# Minibinder variants against an SRPBCC domain-containing protein

The target was an SRPBCC domain-containing protein from an Anaerolineae bacterium.

Target sequence: MSVPMRSVRAPVQLPSALDRIIIAAQYPNITPELLFDYFVRPGLVMRWWAPKVEMHARQGGTFHFAWEEMDLHLRGQYTFVERGRKLAFTWKWDHEKRAPRSVSITFEPCANGAMITIVHKPYTLYEQQERKHHAEAWQYYLEALQKLTQSALAS

Starting binder sequence: MTKEERKKEYEERFEAFIKTVKALDKRIRKNGTGKELKKYLKKLRAFREEFKAFYEKVEKAAADDKSLRFLLYQASIFLSKFDSLIEKLEKK

In silico complex, binder last:
């Protein structure tokens, strides 16, 4: 019998070096393990992150997210997978010529649910507009996930 | 024009850009040899400049309208893909 949450604090970009993004977000009334599943189960990922996915979330496994209308394809390889604690993977759009970036997500219990911290890197001094856009995209997606997990728990 | 109306207008314009690029890409794949490739590449470069101007318009508006930030992000990725497509075609 949890008390319904009226609102949840928006995801927050934390201070960081200019070569990275650090974002924290809280998810009320959900365990770190269940929240982790929203990042690794295709059926859950499709509800907040990407409309078409193929993924095998284990160390050395891969993922492919597709936005077919725009012919955009994002691919990566999982470099660390520990349910409820940490997920790490590489991140590269098919059209890019650069080396892949890395993303790590840590999951922690907090007083009324779970909290995540996302680190996305690297960015050069010439990529600061891209870094800003990516941070704003993370905020958008993480807010969508807050709404999704709140809706699922209320039903 | 309200912020909500402007956002909808920008979303519709972005969708129109996406459709136009898809059509050009399809024509290049079908007819992209020699002189025809040069014609389509010239059109693609001109269209890229139109899209860049649109991106910059959205960027300016997003400074005072946080609801445009996700559209701006999507536009930035599409512009990056647009540049990659032109670079690829220029090498051939």
């Amino acid at each position: 019998m949890s008390v319904p949450m009226r609102s949840v604090r928006a995801p927050v970009q934390l201070p960081s070096a200019l070569d990275r993004i650090i974002i924290a977000a809280q998810y009320p009334n959900i365990t770190p393990e269940l929240l982790f599943d929203y990042f690794v189960r295709p059926g859950l990922v499709m509800r907040w992150w990407a409309p078409k996915v193929e993924m095998h979330a284990r160390q050395g496994g891969t993922f492919h997210f597709a936005w077919e209308e725009m012919d955009l394809h994002l691919r990566g390889q999982y470099t660390f997978v520990e349910r409820g604690r940490k997920l790490a993977f590489t991140w590269k759009w098919d059209h890019e010529k650069r080396a892949p970036r890395s993303v790590s997500i840590t999951f922690e219990p907090c007083a009324n649910g779970a909290m995540i911290t996302i680190v996305h890197k690297p960015y050069t001094l010439y990529e600061q507009q891209e870094r800003k856009h990516h941070a704003e995209a993370w905020q958008y997606y993480l807010e969508a996930l807050q709404k999704l997990t709140q809706s699922a728990l209320a039903s | 024009m309200t912020k909500e109306e402007r956002k909808k207008e920008y979303e519709e314009r972005f969708e129109a850009f996406i459709k136009t690029v898809k059509a050009l890409d399809k024509r290049i794949r079908k007819n992209g040899t020699g002189k025809e490739l040069k014609k389509y590449l010239k059109k693609l470069r001109a269209f890229r400049e139109e899209f860049k101007a649109f991106y910059e318009k959205v960027e300016k508006a997003a400074a005072d309208d946080k609801s445009l930030r996700f559209l701006l992000y999507q536009a930035s990725i599409f512009l990056s893909k647009f540049d990659s497509l032109i670079e690829k075609l220029e090498k051939k």

All structures and binding outcomes here were predicted by computation, and none was measured in an experiment.

## S84A

Ser84, on the binder's third helix, lay against target His95 and hydrogen-bonded to the backbone of that loop residue. With alanine in its place, predicted binding was unchanged. Ala84 kept the packing without the hydrogen bond, which suggested that the hydroxyl contributed little. The starting design remained the template.

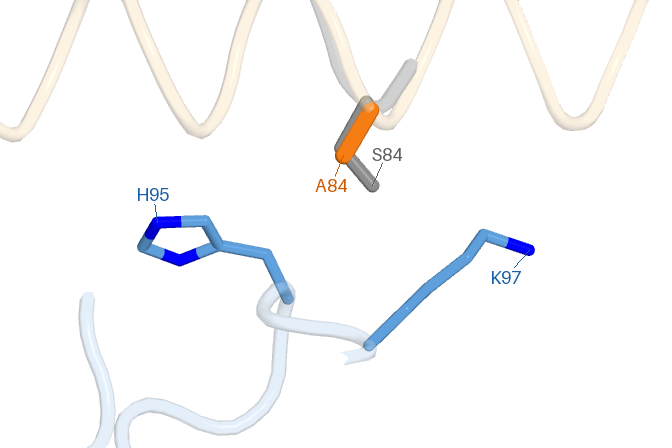
S84A beside target His95 and Lys97, with the old side chain in gray, the new one in orange and target residues in blue. Dashes in these pictures mark polar contacts in a single prediction; only those that persist from model to model count as bonds in the text.

## I18L

In the binder's first helix, Ile18 rested against target Met70. Exchanging it for leucine gave a large predicted loss, and the change was dropped. Leu18 still touched Met70, so the contacts did not explain the result. The two residues are equal in size but branch at different carbons, and the fit may have depended on isoleucine's shape.

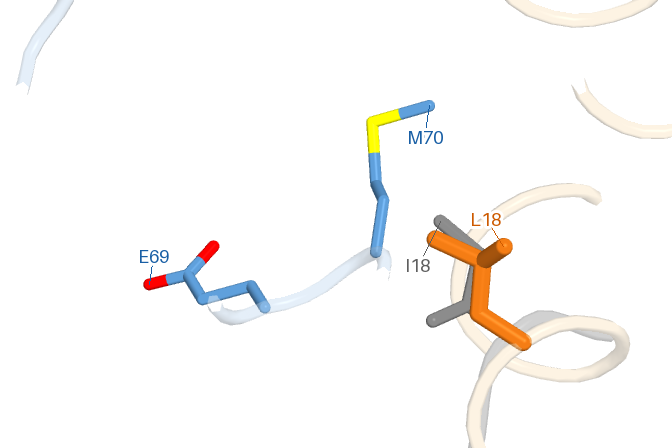
I18L with target Glu69 and Met70.

## F70Y

Phe70, in the binder's third helix, packed against the target's helical Tyr140 and Tyr141. The tyrosine variant ranked far worse than the template and was set aside. Its ring still met both target tyrosines, but neighboring binder Arg69 lost its salt bridge to target Glu136. The added hydroxyl may have been hard to accommodate among the aromatic rings, shifting this end of the helix.

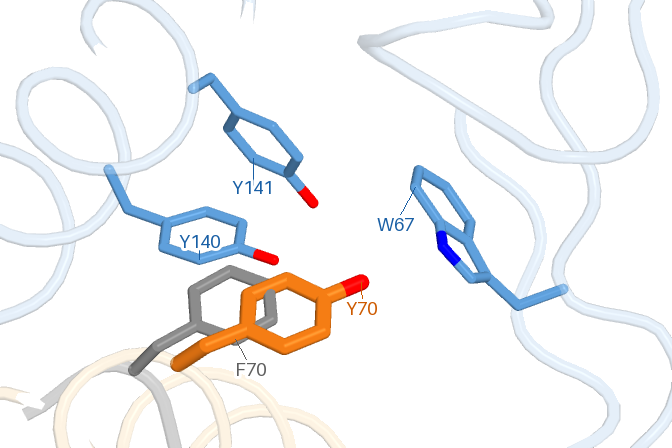
F70Y with target Trp67, Tyr140 and Tyr141.

## Y73L

Binder Tyr73, a turn further along, lay across His133, His134 and Ala137 of a target helix. Leucine here was predicted to bind much more weakly, so tyrosine stayed. The variant could not be placed reliably on the target, leaving no contacts to interpret. A shorter aliphatic side chain probably could not cover the surface that the flat ring had spanned.

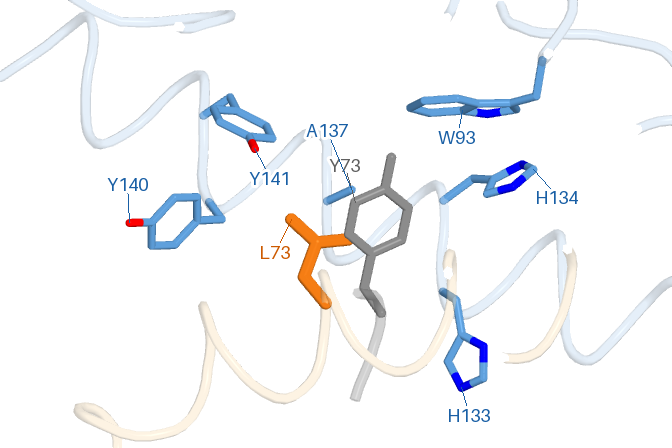
Y73L with target Trp93, His133, His134, Ala137, Tyr140 and Tyr141.

## F14W

Phe14, on the binder's first helix, made a nonpolar contact with target Met70. Enlarging it to tryptophan was expected to hurt badly, and the template was retained. No trustworthy arrangement of the complex emerged. Methionine generally packs well against aromatic rings, so the likelier problem was a lack of room for the larger indole.

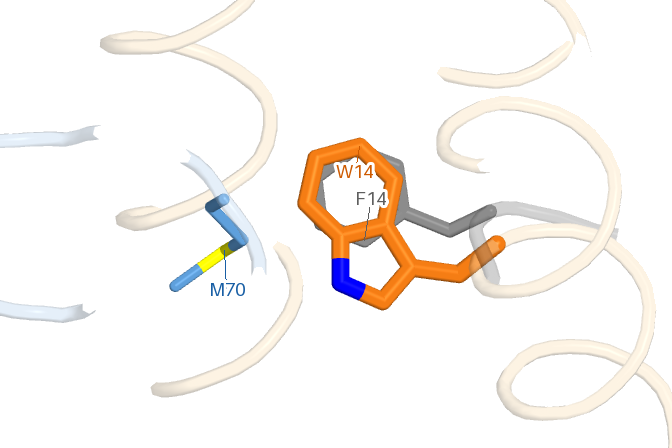
F14W with target Met70.

## Y55H

From the binder's second helix, Tyr55 formed hydrogen bonds to target Gln129 and His133. Histidine at this position sharply reduced predicted binding and was not kept. The variant's position on the target was uncertain. Histidine can also form hydrogen bonds, but it is shorter and may have been unable to reach the partners of the tyrosine hydroxyl.

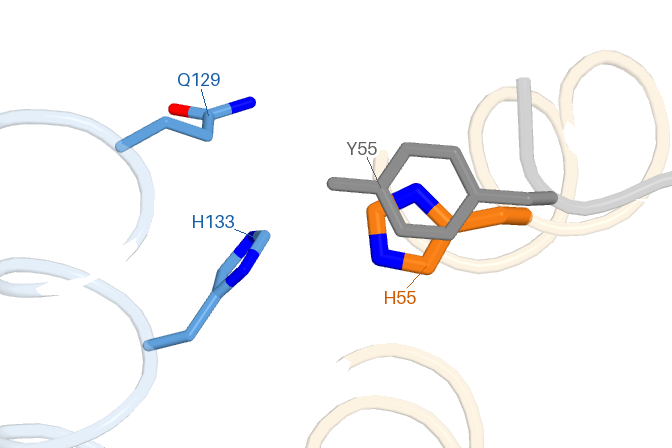
Y55H with target Gln129 and His133.

## I77P

Ile77, in the middle of the binder's third helix, packed against the target's strand residues Leu72 and Trp93. The proline variant ranked far below the template and was discarded. It yielded no dependable model of the complex. Proline lacks the amide hydrogen that a helix uses for backbone bonding, so it probably distorted the helix carrying most of the interface.

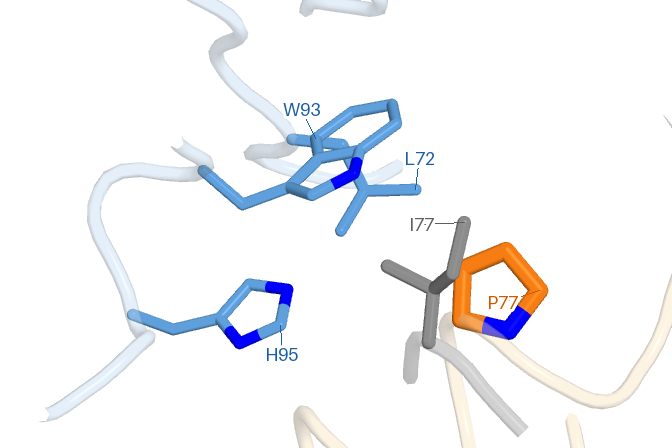
I77P with target Leu72, Trp93 and His95.

## R69N

Near the beginning of the binder's third helix, Arg69 lay against target Glu136 and formed a salt bridge with it. Replacing it with asparagine improved predicted binding, and this variant became the template. Asn69 still touched Glu136, without the charge pairing, while binder Phe78 gained a contact with target Met70. An exposed salt bridge can be worth little because water competes for both charges. The shorter side chain may have let the helix settle into better packing elsewhere.

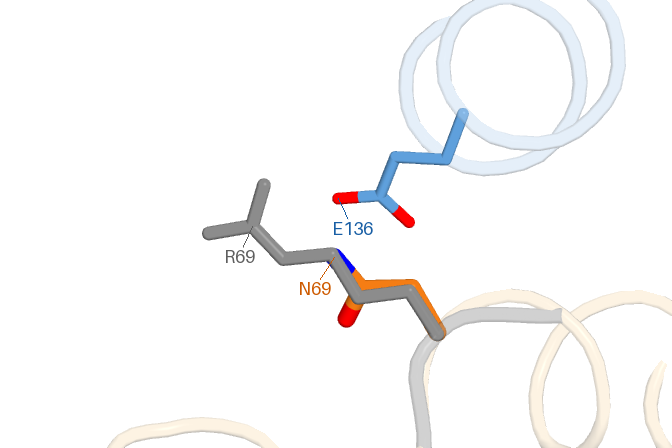
R69N with target Glu136.

## L72Q

The binder's Leu72, also in the third helix, leaned on target His133. Changing it to glutamine on the R69N template brought a predicted loss, and leucine was retained. Gln72 still touched the histidine but gained no hydrogen bond. A nonpolar side chain probably suited the ring better than an amide left without a partner on the target.

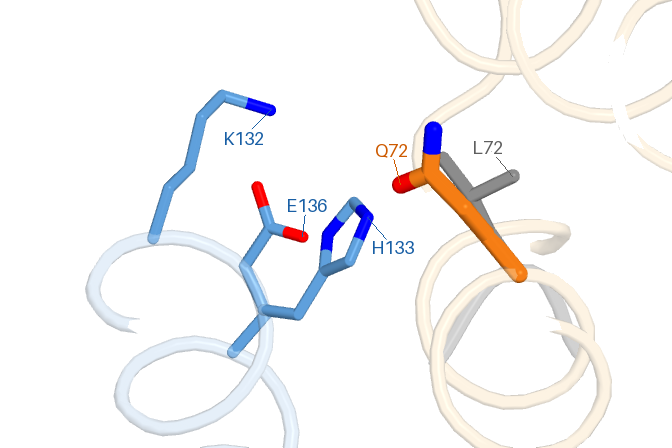
L72Q with target Lys132, His133 and Glu136.

## F14Y

Binder Phe14, which packed against target Met70, was next changed to tyrosine. The variant was predicted to bind far more weakly and was not carried forward. Tyr14 still touched Met70, and binder Lys22 gained a hydrogen bond to the backbone of target Glu69. However, binder Phe78 lost its packing on Met70, binder Lys81 lost its bond to the Met70 backbone, and binder Ser84 no longer packed against target His95. Together with F14W, this suggested a snug site where anything larger than phenylalanine disturbed the fit.

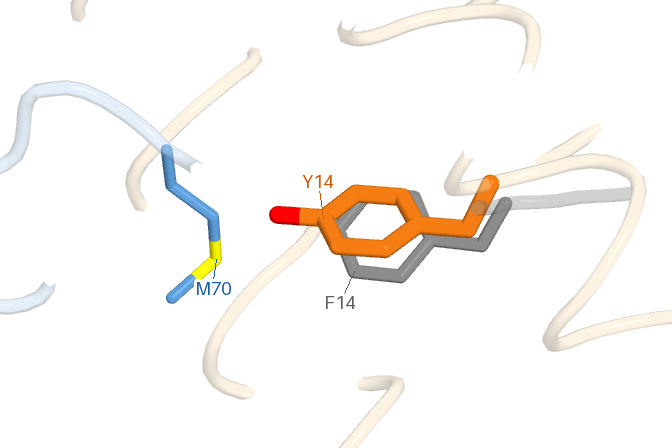
F14Y with target Met70.

## K81Y

Lys81, on the binder's third helix, hydrogen-bonded to the backbone of target Met70 and Asp71 and formed a salt bridge with Asp71. It also packed against the target's Asp71, Leu72 and His95. Tyrosine here gave a predicted gain, and the template became R69N+K81Y.

Tyr81 kept that packing and hydrogen-bonded to Asp71, giving up the salt bridge and backbone bonds. Elsewhere, binder Lys22 now lay against target Glu69 and bonded to the backbone of target Glu68 and Glu69. Binder Asp25 also no longer sat close to the like charge of target Asp71. The rigid ring may have filled the site better than a flexible lysine, although the accompanying shifts could also have contributed.

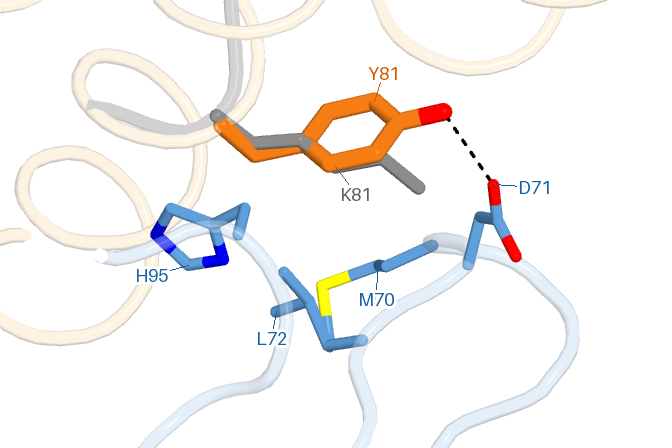
K81Y with target Met70, Asp71, Leu72 and His95.

## I77V

Binder Ile77, in contact with target Leu72 and Trp93, was shortened to valine. The variant ranked about level with the template, which kept isoleucine. Val77 reached both target residues, so the missing carbon appeared dispensable. This fitted the idea that proline had harmed the helix more than it had reduced the nonpolar surface.

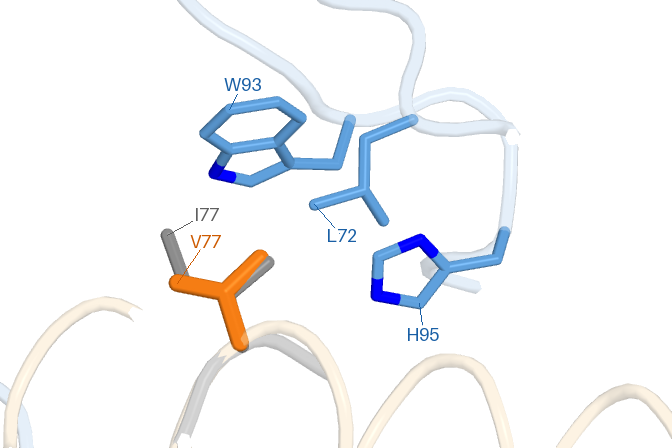
I77V with target Leu72, Trp93 and His95.

## K8A

Lys8, early in the binder's first helix, had no consistent contact with the target. Alanine left predicted binding essentially the same and was not adopted. Ala8 made no lasting contact either. Both residues suit a helix, and this position was probably too far from the interface for its charge to matter.

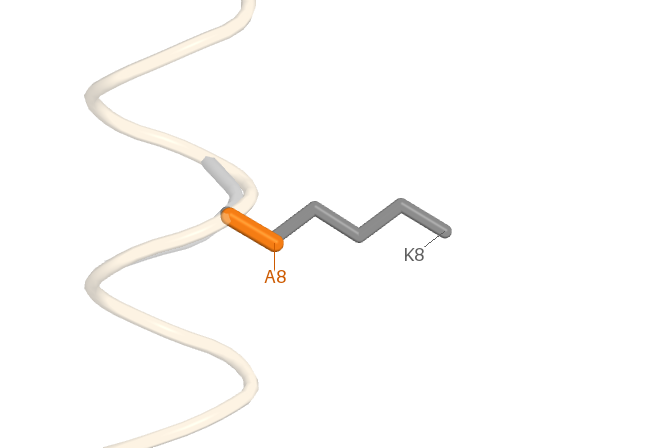
K8A, with no target residue near enough to be drawn.

## S84N

Binder Ser84 still packed against target His95 and bonded to its backbone in the current template. Asparagine was expected to hurt considerably, so serine stayed. The prediction did not settle on a credible binding arrangement. Since alanine had been tolerated in the starting design, size seemed more important than hydrogen bonding, and the bulkier amide probably crowded the target loop.

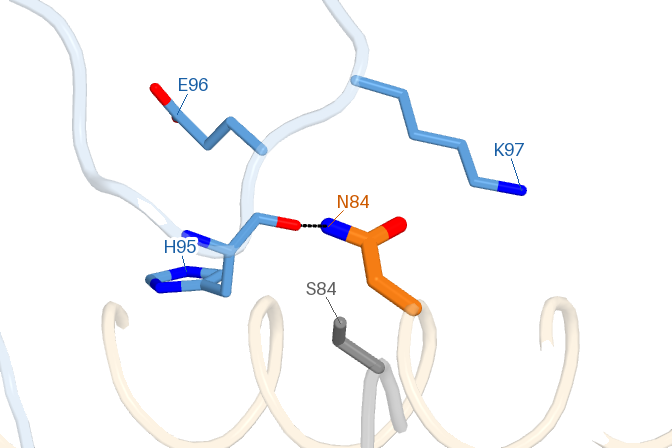
S84N with target His95, Glu96 and Lys97.

## S80G

One turn earlier in the third helix, binder Ser80 hydrogen-bonded to target His95. Predicted binding was about the same with glycine, and the template did not change. Gly80 only grazed His95. Binder Tyr55 also lost its hydrogen bond to target Gln129, and binder Ser84 lost its bond to the His95 backbone. These bonds therefore seemed to add little, or their loss was offset in a way the contacts did not show.

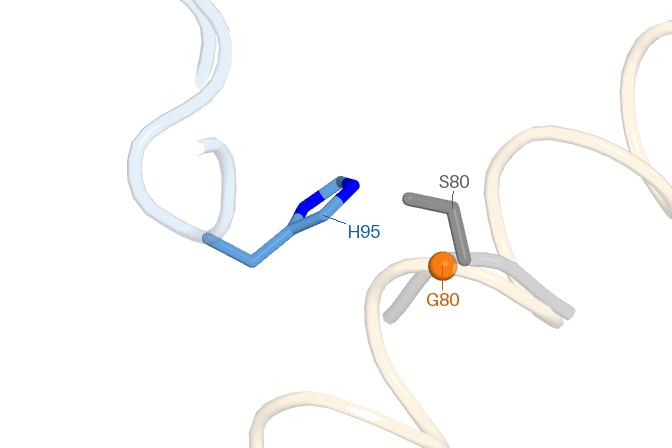
S80G with target His95.

## S80V

Binder Ser80, with its hydrogen bond to target His95, was then changed to valine. The result was a large predicted loss, and the change was rejected. No reliable placement on the target was found. Because glycine had been tolerated, the missing hydroxyl was an unlikely cause. More plausibly, the branched side chain was too bulky where the helix passed close to the target.

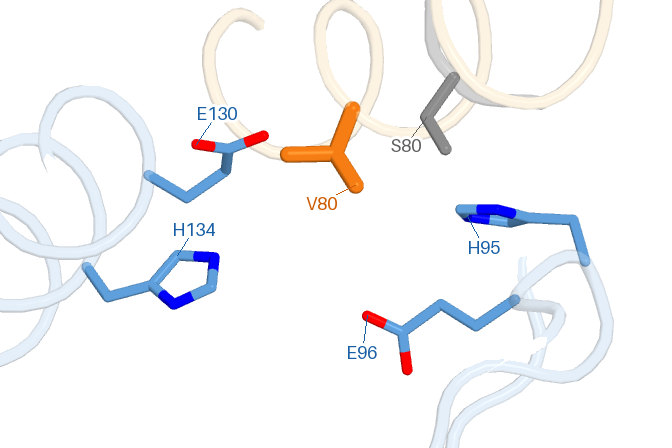
S80V with target His95, Glu96, Glu130 and His134.

## The final design

The best design overall was R69N+K81Y. It ranked far better than the starting binder, and its interface was predicted with confidence.

Final binder sequence: MTKEERKKEYEERFEAFIKTVKALDKRIRKNGTGKELKKYLKKLRAFREEFKAFYEKVEKAAADDKSLNFLLYQASIFLSYFDSLIEKLEKK

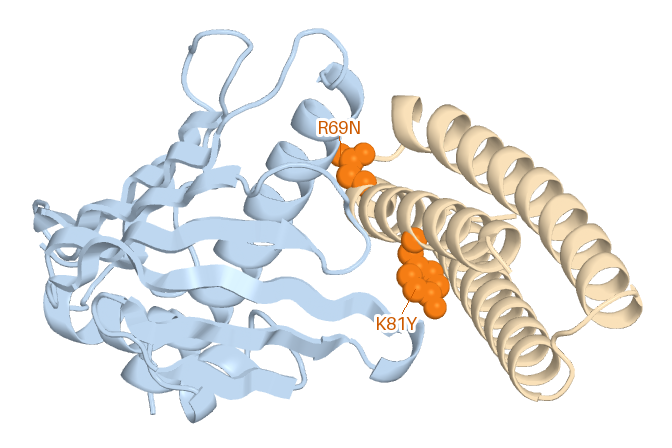
The final complex, with the target in pale blue, the binder in pale orange and the side chains that differ from the start as orange spheres.

## What the predictions favored

The binder's third helix carried most of the interface, and the predictions favored closely fitted aromatic and nonpolar side chains along it. These were binder Phe70 against target Tyr140 and Tyr141, binder Tyr73 across target His133, His134 and Ala137, and binder Leu72 on target His133. At binder position 77, either isoleucine or valine suited target Leu72 and Trp93.

Around target Met70, the predictions favored binder Phe14 and Ile18, with even similar replacements ranking far worse. From the second helix, binder Tyr55 was preferred to histidine beside target Gln129 and His133. Binder Glu59 and Glu87 contacted target Gln129 and Lys97, respectively, but were never varied.

Both predicted gains came from replacing a salt-bridging residue with a neutral one: binder Asn69 beside target Glu136, and binder Tyr81 against target Asp71, Leu72 and His95. Next to that histidine, small size appeared to matter most, with serine or glycine tolerated at binder position 80 and serine or alanine at 84.

The predictions argued against added bulk at binder positions 14, 70, 80 and 84, shorter replacements for Tyr55 and Tyr73, a polar amide at 72, and proline in the middle of the third helix.